The target is a STAS/SEC14 domain-containing protein from Hymenobacter. Its binding site combines exposed strand residues with neighboring helices and loops, offering backbone hydrogen bonds, nonpolar patches and several acidic side chains. The binder is a nanobody, numbered sequentially along its chain. All structures and outcomes here are computed, with each effect judged by comparing how the predicted interfaces score.

Target sequence: MQPHYLSAPGSPNYCQLLYDTDRQWLRVTWQGFVGPEQAREGALAGLQMLQQLHCAYLLNDNSRLEGPWFDSLFWLSHEWGPAAAQAGLRFVAHVAQAQTLVTAYTPTPAHQIFKQFEIQIFDESAEAVEWLSTCQAQEQ

Starting nanobody: QVQLVESGGGLVQPRGSLRLSCAASGFKYPPYLMSWYRQAPGKEREMVSTIGRKGDSTNYSDSVKGRFTISRDNAKNTVYLHMNSLKPEDTAVYYCNALSSPPGPWGQGTQVTVSS

The starting nanobody is the first working design. Its CDR3 residues Leu99 and Ser101 pair backbone to backbone with target Ile121 and Ile119, while CDR1 hydrogen-bonds to target Gln120. Every mutation below is in the binder.

The first candidate has glutamine in place of Arg53, tryptophan in place of Leu99 and leucine in place of Ser100. It scores far below the working design and yields no reliable complex. Arg53 and Ser100 make little contact beforehand, so crowding by tryptophan at target Ile121 is a plausible, though unisolated, cause.

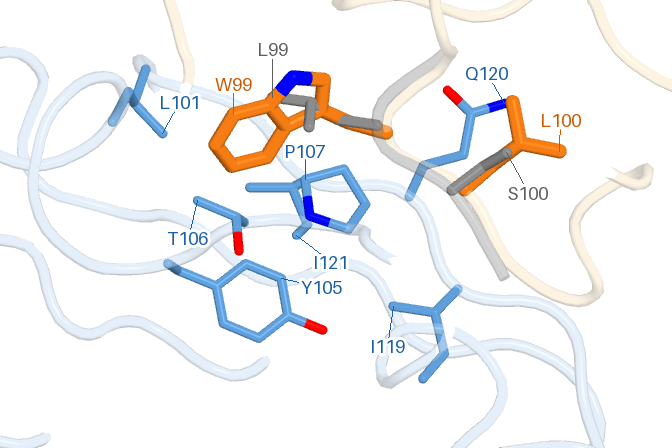
Tryptophan in place of Leu99 and leucine in place of Ser100 near target Ile119, Gln120 and Ile121, with old side chains gray, new ones orange and target residues blue. Dashes in these pictures mark polar contacts in a single prediction; the discussion ignores those that don't recur across predictions.

With proline in place of Ser57 in CDR2, the nanobody is predicted to bind more weakly. Proline rests against target Asp123 but lacks the hydroxyl to keep serine's hydrogen bond there. Binder Thr50 also loses touch with target Leu101, and a new bond from binder Asn59 to the target Ala98 backbone apparently does not compensate.

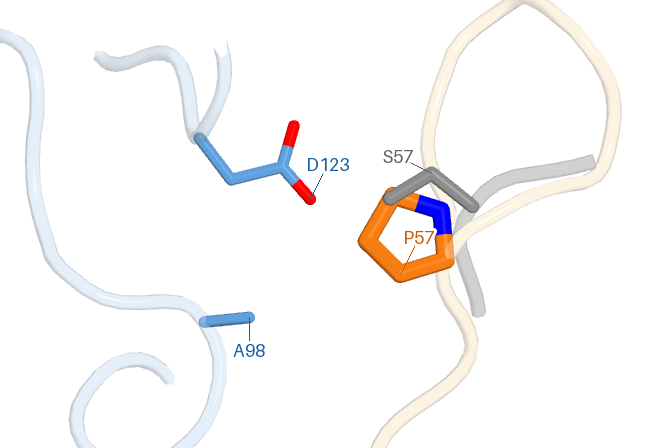
Proline in place of Ser57, with target Ala98 and Asp123.

Arginine in place of Ser100 leaves the score essentially unchanged and is not retained. Where serine only grazes the strand, arginine forms a salt bridge with target Glu118 and lies against Gln120. Binder Thr50 again loses its contact, which may offset the gain.

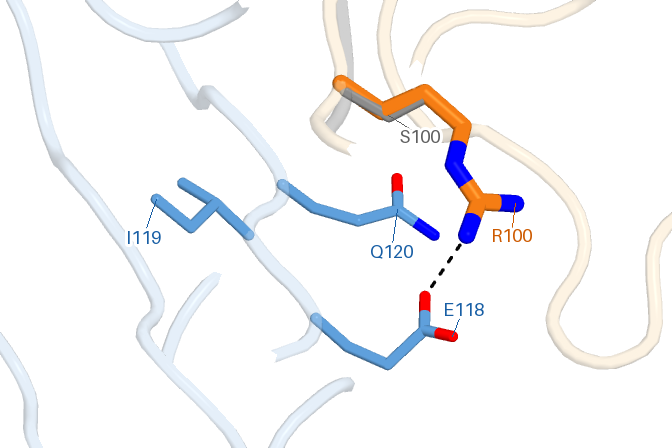
Arginine in place of Ser100, with target Glu118, Ile119 and Gln120.

The next candidate combines alanine in place of Pro30, lysine in place of Tyr32 and arginine in place of Ser101. Its score falls far below the working design's, and its placement is uncertain. Pro30 and Tyr32 normally make backbone bonds to target Gln120, and the tyrosine ring covers target Phe122. Losing that ring, or putting a charge beside target Ile119, could be responsible.

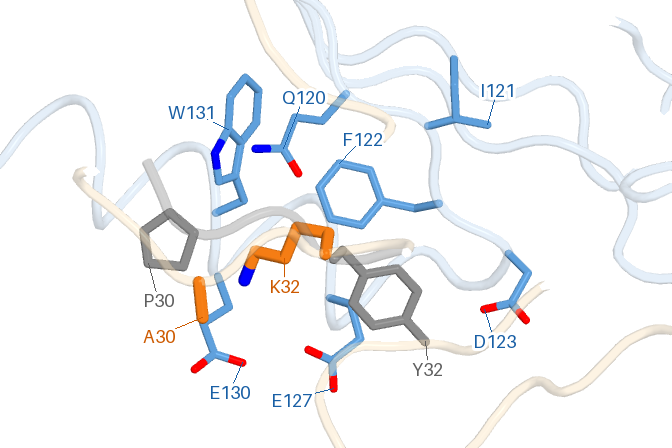
Lysine in place of Tyr32 and alanine in place of Pro30, overlaid on the earlier pose near target Gln120, Phe122 and Glu127.

Glutamate in place of Pro30, valine in place of Tyr32 and phenylalanine in place of Leu99 give much weaker predicted binding, with no dependable pose. The same CDR1 anchors are altered, and a rigid ring is introduced beside target Ile121. Their effects cannot be separated.

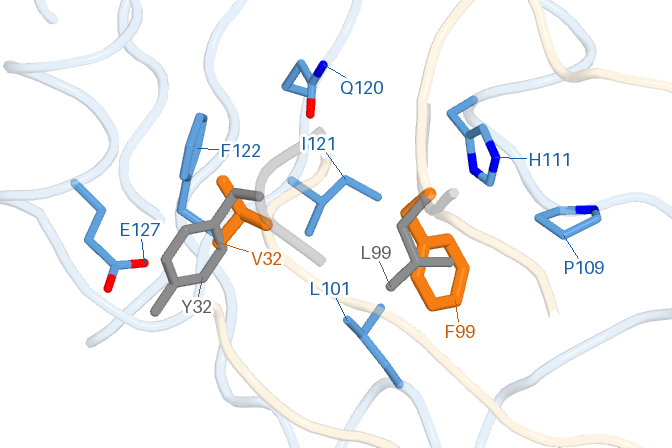
Phenylalanine in place of Leu99 and valine in place of Tyr32, with target Ile121, Phe122 and Glu127.

A candidate with isoleucine in place of Leu33, glycine in place of Asn59 and isoleucine in place of Leu99 scores far lower, also without a settled pose. Both leucines contact target Ile121, so the altered branching may fit poorly, while glycine could loosen CDR2.

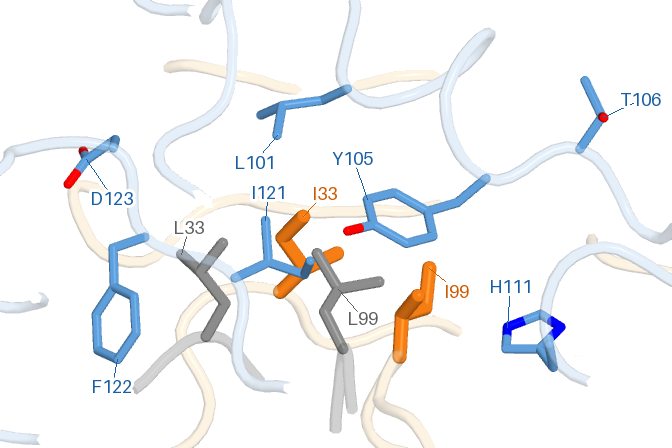
Isoleucine in place of Leu99 and of Leu33, with target Leu101, Ile121 and Phe122.

Isoleucine in place of Pro31, tyrosine in place of Thr50 and proline in place of Ser57 together score above the working design and replace it. Threonine touches only target Leu101, whereas tyrosine spans Leu101, Val102 and Asp123 and hydrogen-bonds to the aspartate. Position 31 remains peripheral, although binder Pro30 gains contacts with target Trp131 and Thr134. Since Pro57 alone scores lower, Tyr50 is the likeliest contributor, perhaps by supplying the bond that proline gives up.

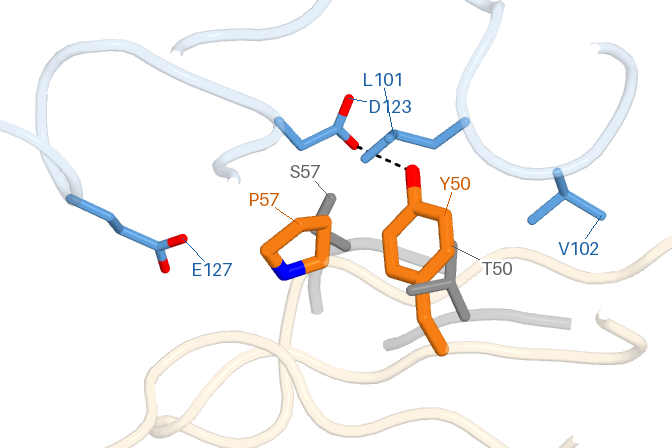
Tyrosine in place of Thr50 and proline in place of Ser57, with target Leu101, Val102 and Asp123.

With tyrosine in place of Leu33, arginine in place of Tyr50 and arginine in place of Ser101, predicted binding is much weaker. Arg50 forms a salt bridge with target Asp123 but gives up the packing on Leu101 and Val102. Tyr33 bonds to target Glu127 but leaves Ile121, and Arg101 loses the backbone pairing with target Ile119. The new polar contacts seem a poor exchange.

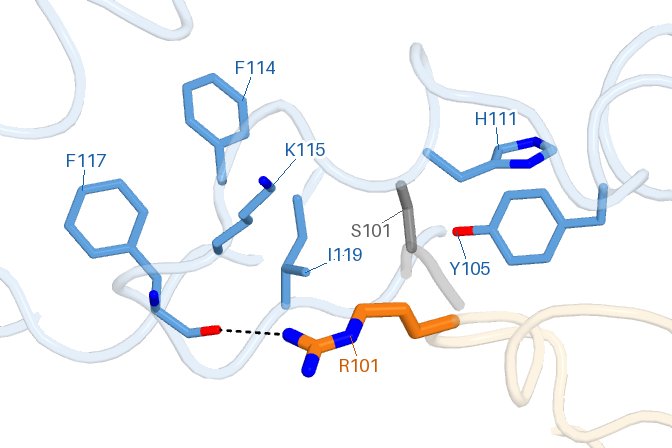
Arginine in place of Ser101, with the earlier binder overlaid on the new pose near target His111, Phe117 and Ile119.

Phenylalanine in place of Tyr32, threonine in place of Tyr50 and serine in place of Pro102 score below the working design. Phenylalanine preserves the ring's contacts, and position 102 is marginal with either residue. Threonine makes no lasting contact, which points to the loss of Tyr50 as the main cost.

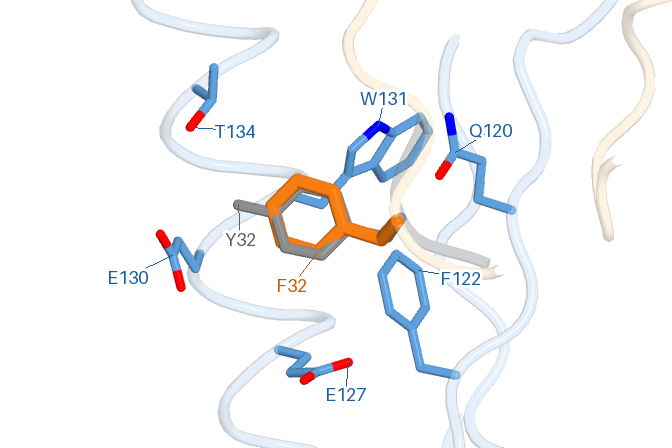
Phenylalanine in place of Tyr32, with target Phe122, Glu127, Glu130 and Trp131.

The candidate with valine in place of Leu33 is predicted to bind more tightly and becomes the working design. The shorter side chain keeps target Phe122 but releases Ile121, so its own contacts do not explain the gain. It may let the loops resettle, as binder Tyr29 now packs against target Glu139 and binder Arg53 makes a backbone hydrogen bond with target Glu127.

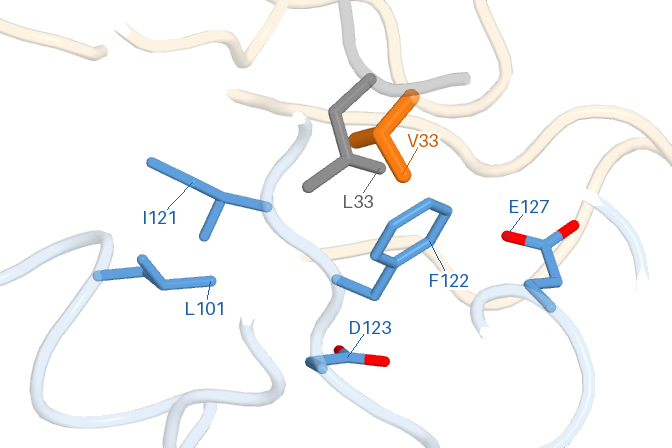
Valine in place of Leu33, with target Leu101, Ile121 and Phe122.

Next come isoleucine in place of Tyr29, phenylalanine in place of Tyr50 and isoleucine in place of Leu99. The score drops sharply, and no trustworthy complex emerges. Tyr29 normally lies among target Phe91, Cys135 and Gln138 and hydrogen-bonds to Arg90 and Glu139. Isoleucine cannot reproduce those bonds, nor can phenylalanine offer a hydroxyl to target Asp123, though neither loss is isolated.

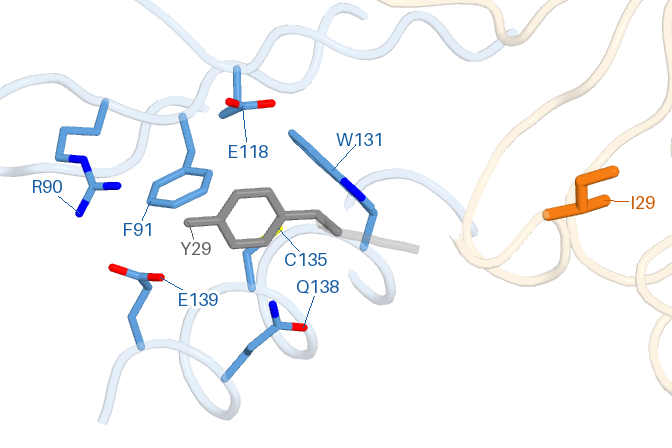
Isoleucine in place of Tyr29, overlaid on the earlier pose near target Arg90, Phe91, Cys135 and Glu139.

Glutamine in place of Tyr29, leucine in place of Ile31 and glutamate in place of Tyr50 score far below the working design, leaving the pose unresolved. Both well-packed rings disappear, and glutamate would bring a negative charge toward target Asp123.

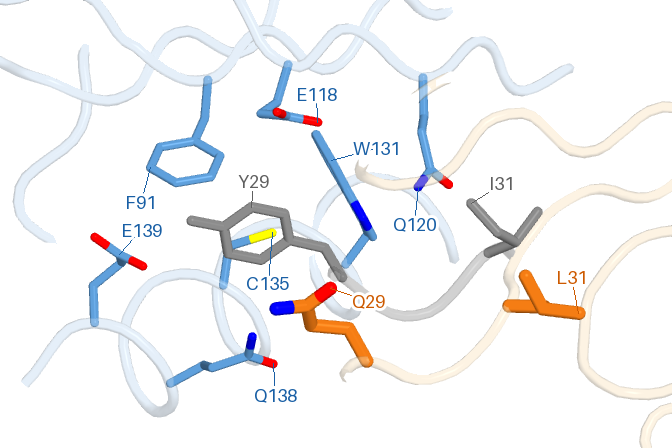
Glutamine in place of Tyr29 and leucine in place of Ile31, overlaid on the earlier pose near target Phe91, Gln120 and Cys135.

With alanine in place of Tyr50, tryptophan in place of Asn59 and glutamine in place of Ser100, the nanobody is expected to bind far more weakly. It shifts so that Ala50 and Trp59 meet target Tyr105, while Gln100 only brushes the strand. Binder Val33 leaves target Phe122, and binder Asp56 approaches the like-charged target Asp123. Tyr50 may therefore help to hold the orientation.

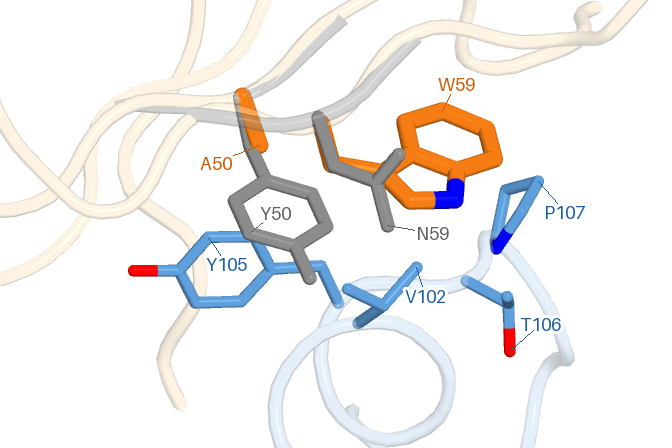
Alanine in place of Tyr50 and tryptophan in place of Asn59, with the earlier binder overlaid on the new pose near target Val102 and Tyr105.

Valine in place of Ile31, threonine in place of Tyr32 and isoleucine in place of Pro57 score much lower, with no credible docking. Threonine is probably too small to cover target Phe122, Glu127, Glu130 and Trp131 as the ring does, although disturbing Pro57 beside target Asp123 and Glu124 may also matter.

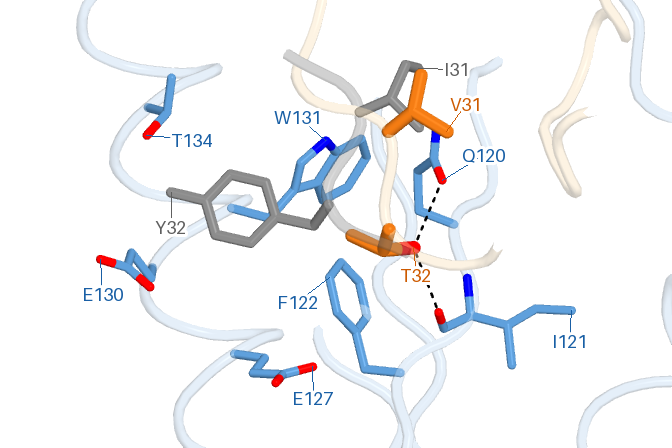
Threonine in place of Tyr32 and valine in place of Ile31, overlaid on the earlier pose near target Phe122, Glu127 and Trp131.

A candidate with phenylalanine in place of Tyr32, valine in place of Leu99 and leucine in place of Ser101 scores above the working design and is adopted. Phe32 keeps the ring's packing while dropping a hydrogen bond to target Thr134, and Val99 preserves leucine's contacts. The new leucine gives up serine's bond to target His111 but retains the backbone pairing and nestles among target Tyr105, His111, Ile119 and Ile121. This added burial is the likeliest benefit, though the mutations act together and binder Arg53 also gains a salt bridge with target Glu130.

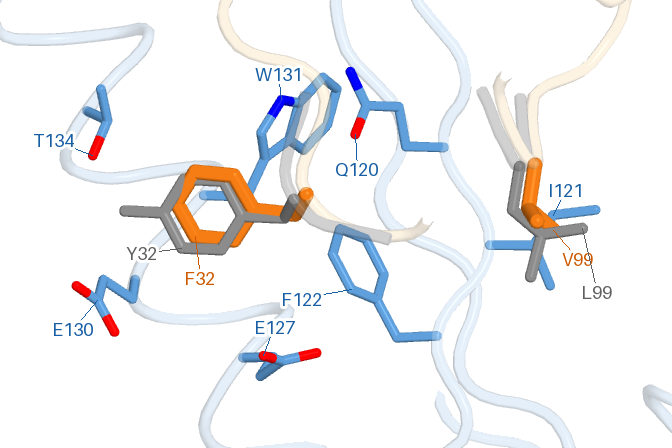
Phenylalanine in place of Tyr32 and valine in place of Leu99, with target Ile121, Phe122 and Trp131.

This candidate is the best overall, scoring far above the start with a confidently predicted interface. It carries Ile31, Phe32, Val33, Tyr50, Pro57, Val99 and Leu101.

Final nanobody: QVQLVESGGGLVQPRGSLRLSCAASGFKYPIFVMSWYRQAPGKEREMVSYIGRKGDPTNYSDSVKGRFTISRDNAKNTVYLHMNSLKPEDTAVYYCNAVSLPPGPWGQGTQVTVSS

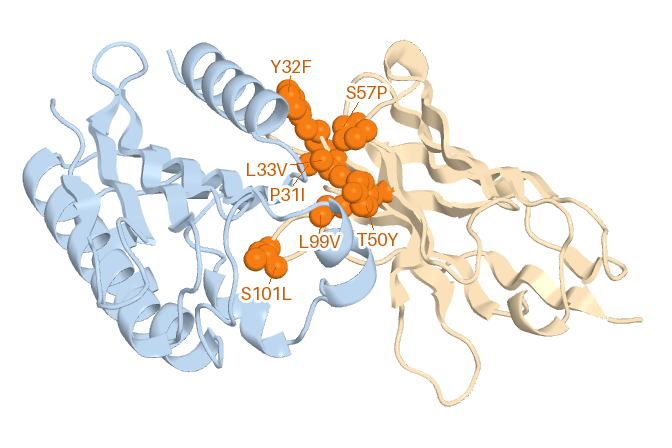
The final complex, with the target pale blue, the binder pale orange and side chains that differ from the start as orange spheres.

For this target, the predictions favor backbone pairing with its Ile119 and Ile121, supported by valine or leucine at binder position 99 and leucine at 101. In CDR1 they favor Tyr29 against target Phe91 and Cys135, Pro30 bonding to target Gln120, an aromatic ring at 32 over target Phe122 and Trp131, and a compact valine at 33. In CDR2 they favor Tyr50, which covers target Leu101 and Val102 while bonding to Asp123. They disfavor Pro57 on its own, and a salt bridge from position 100 brings no net gain. On evidence from combined mutations, they also argue against removing the rings at 29, 32 or 50, placing aromatics or isoleucine at 99, and putting arginine at 101.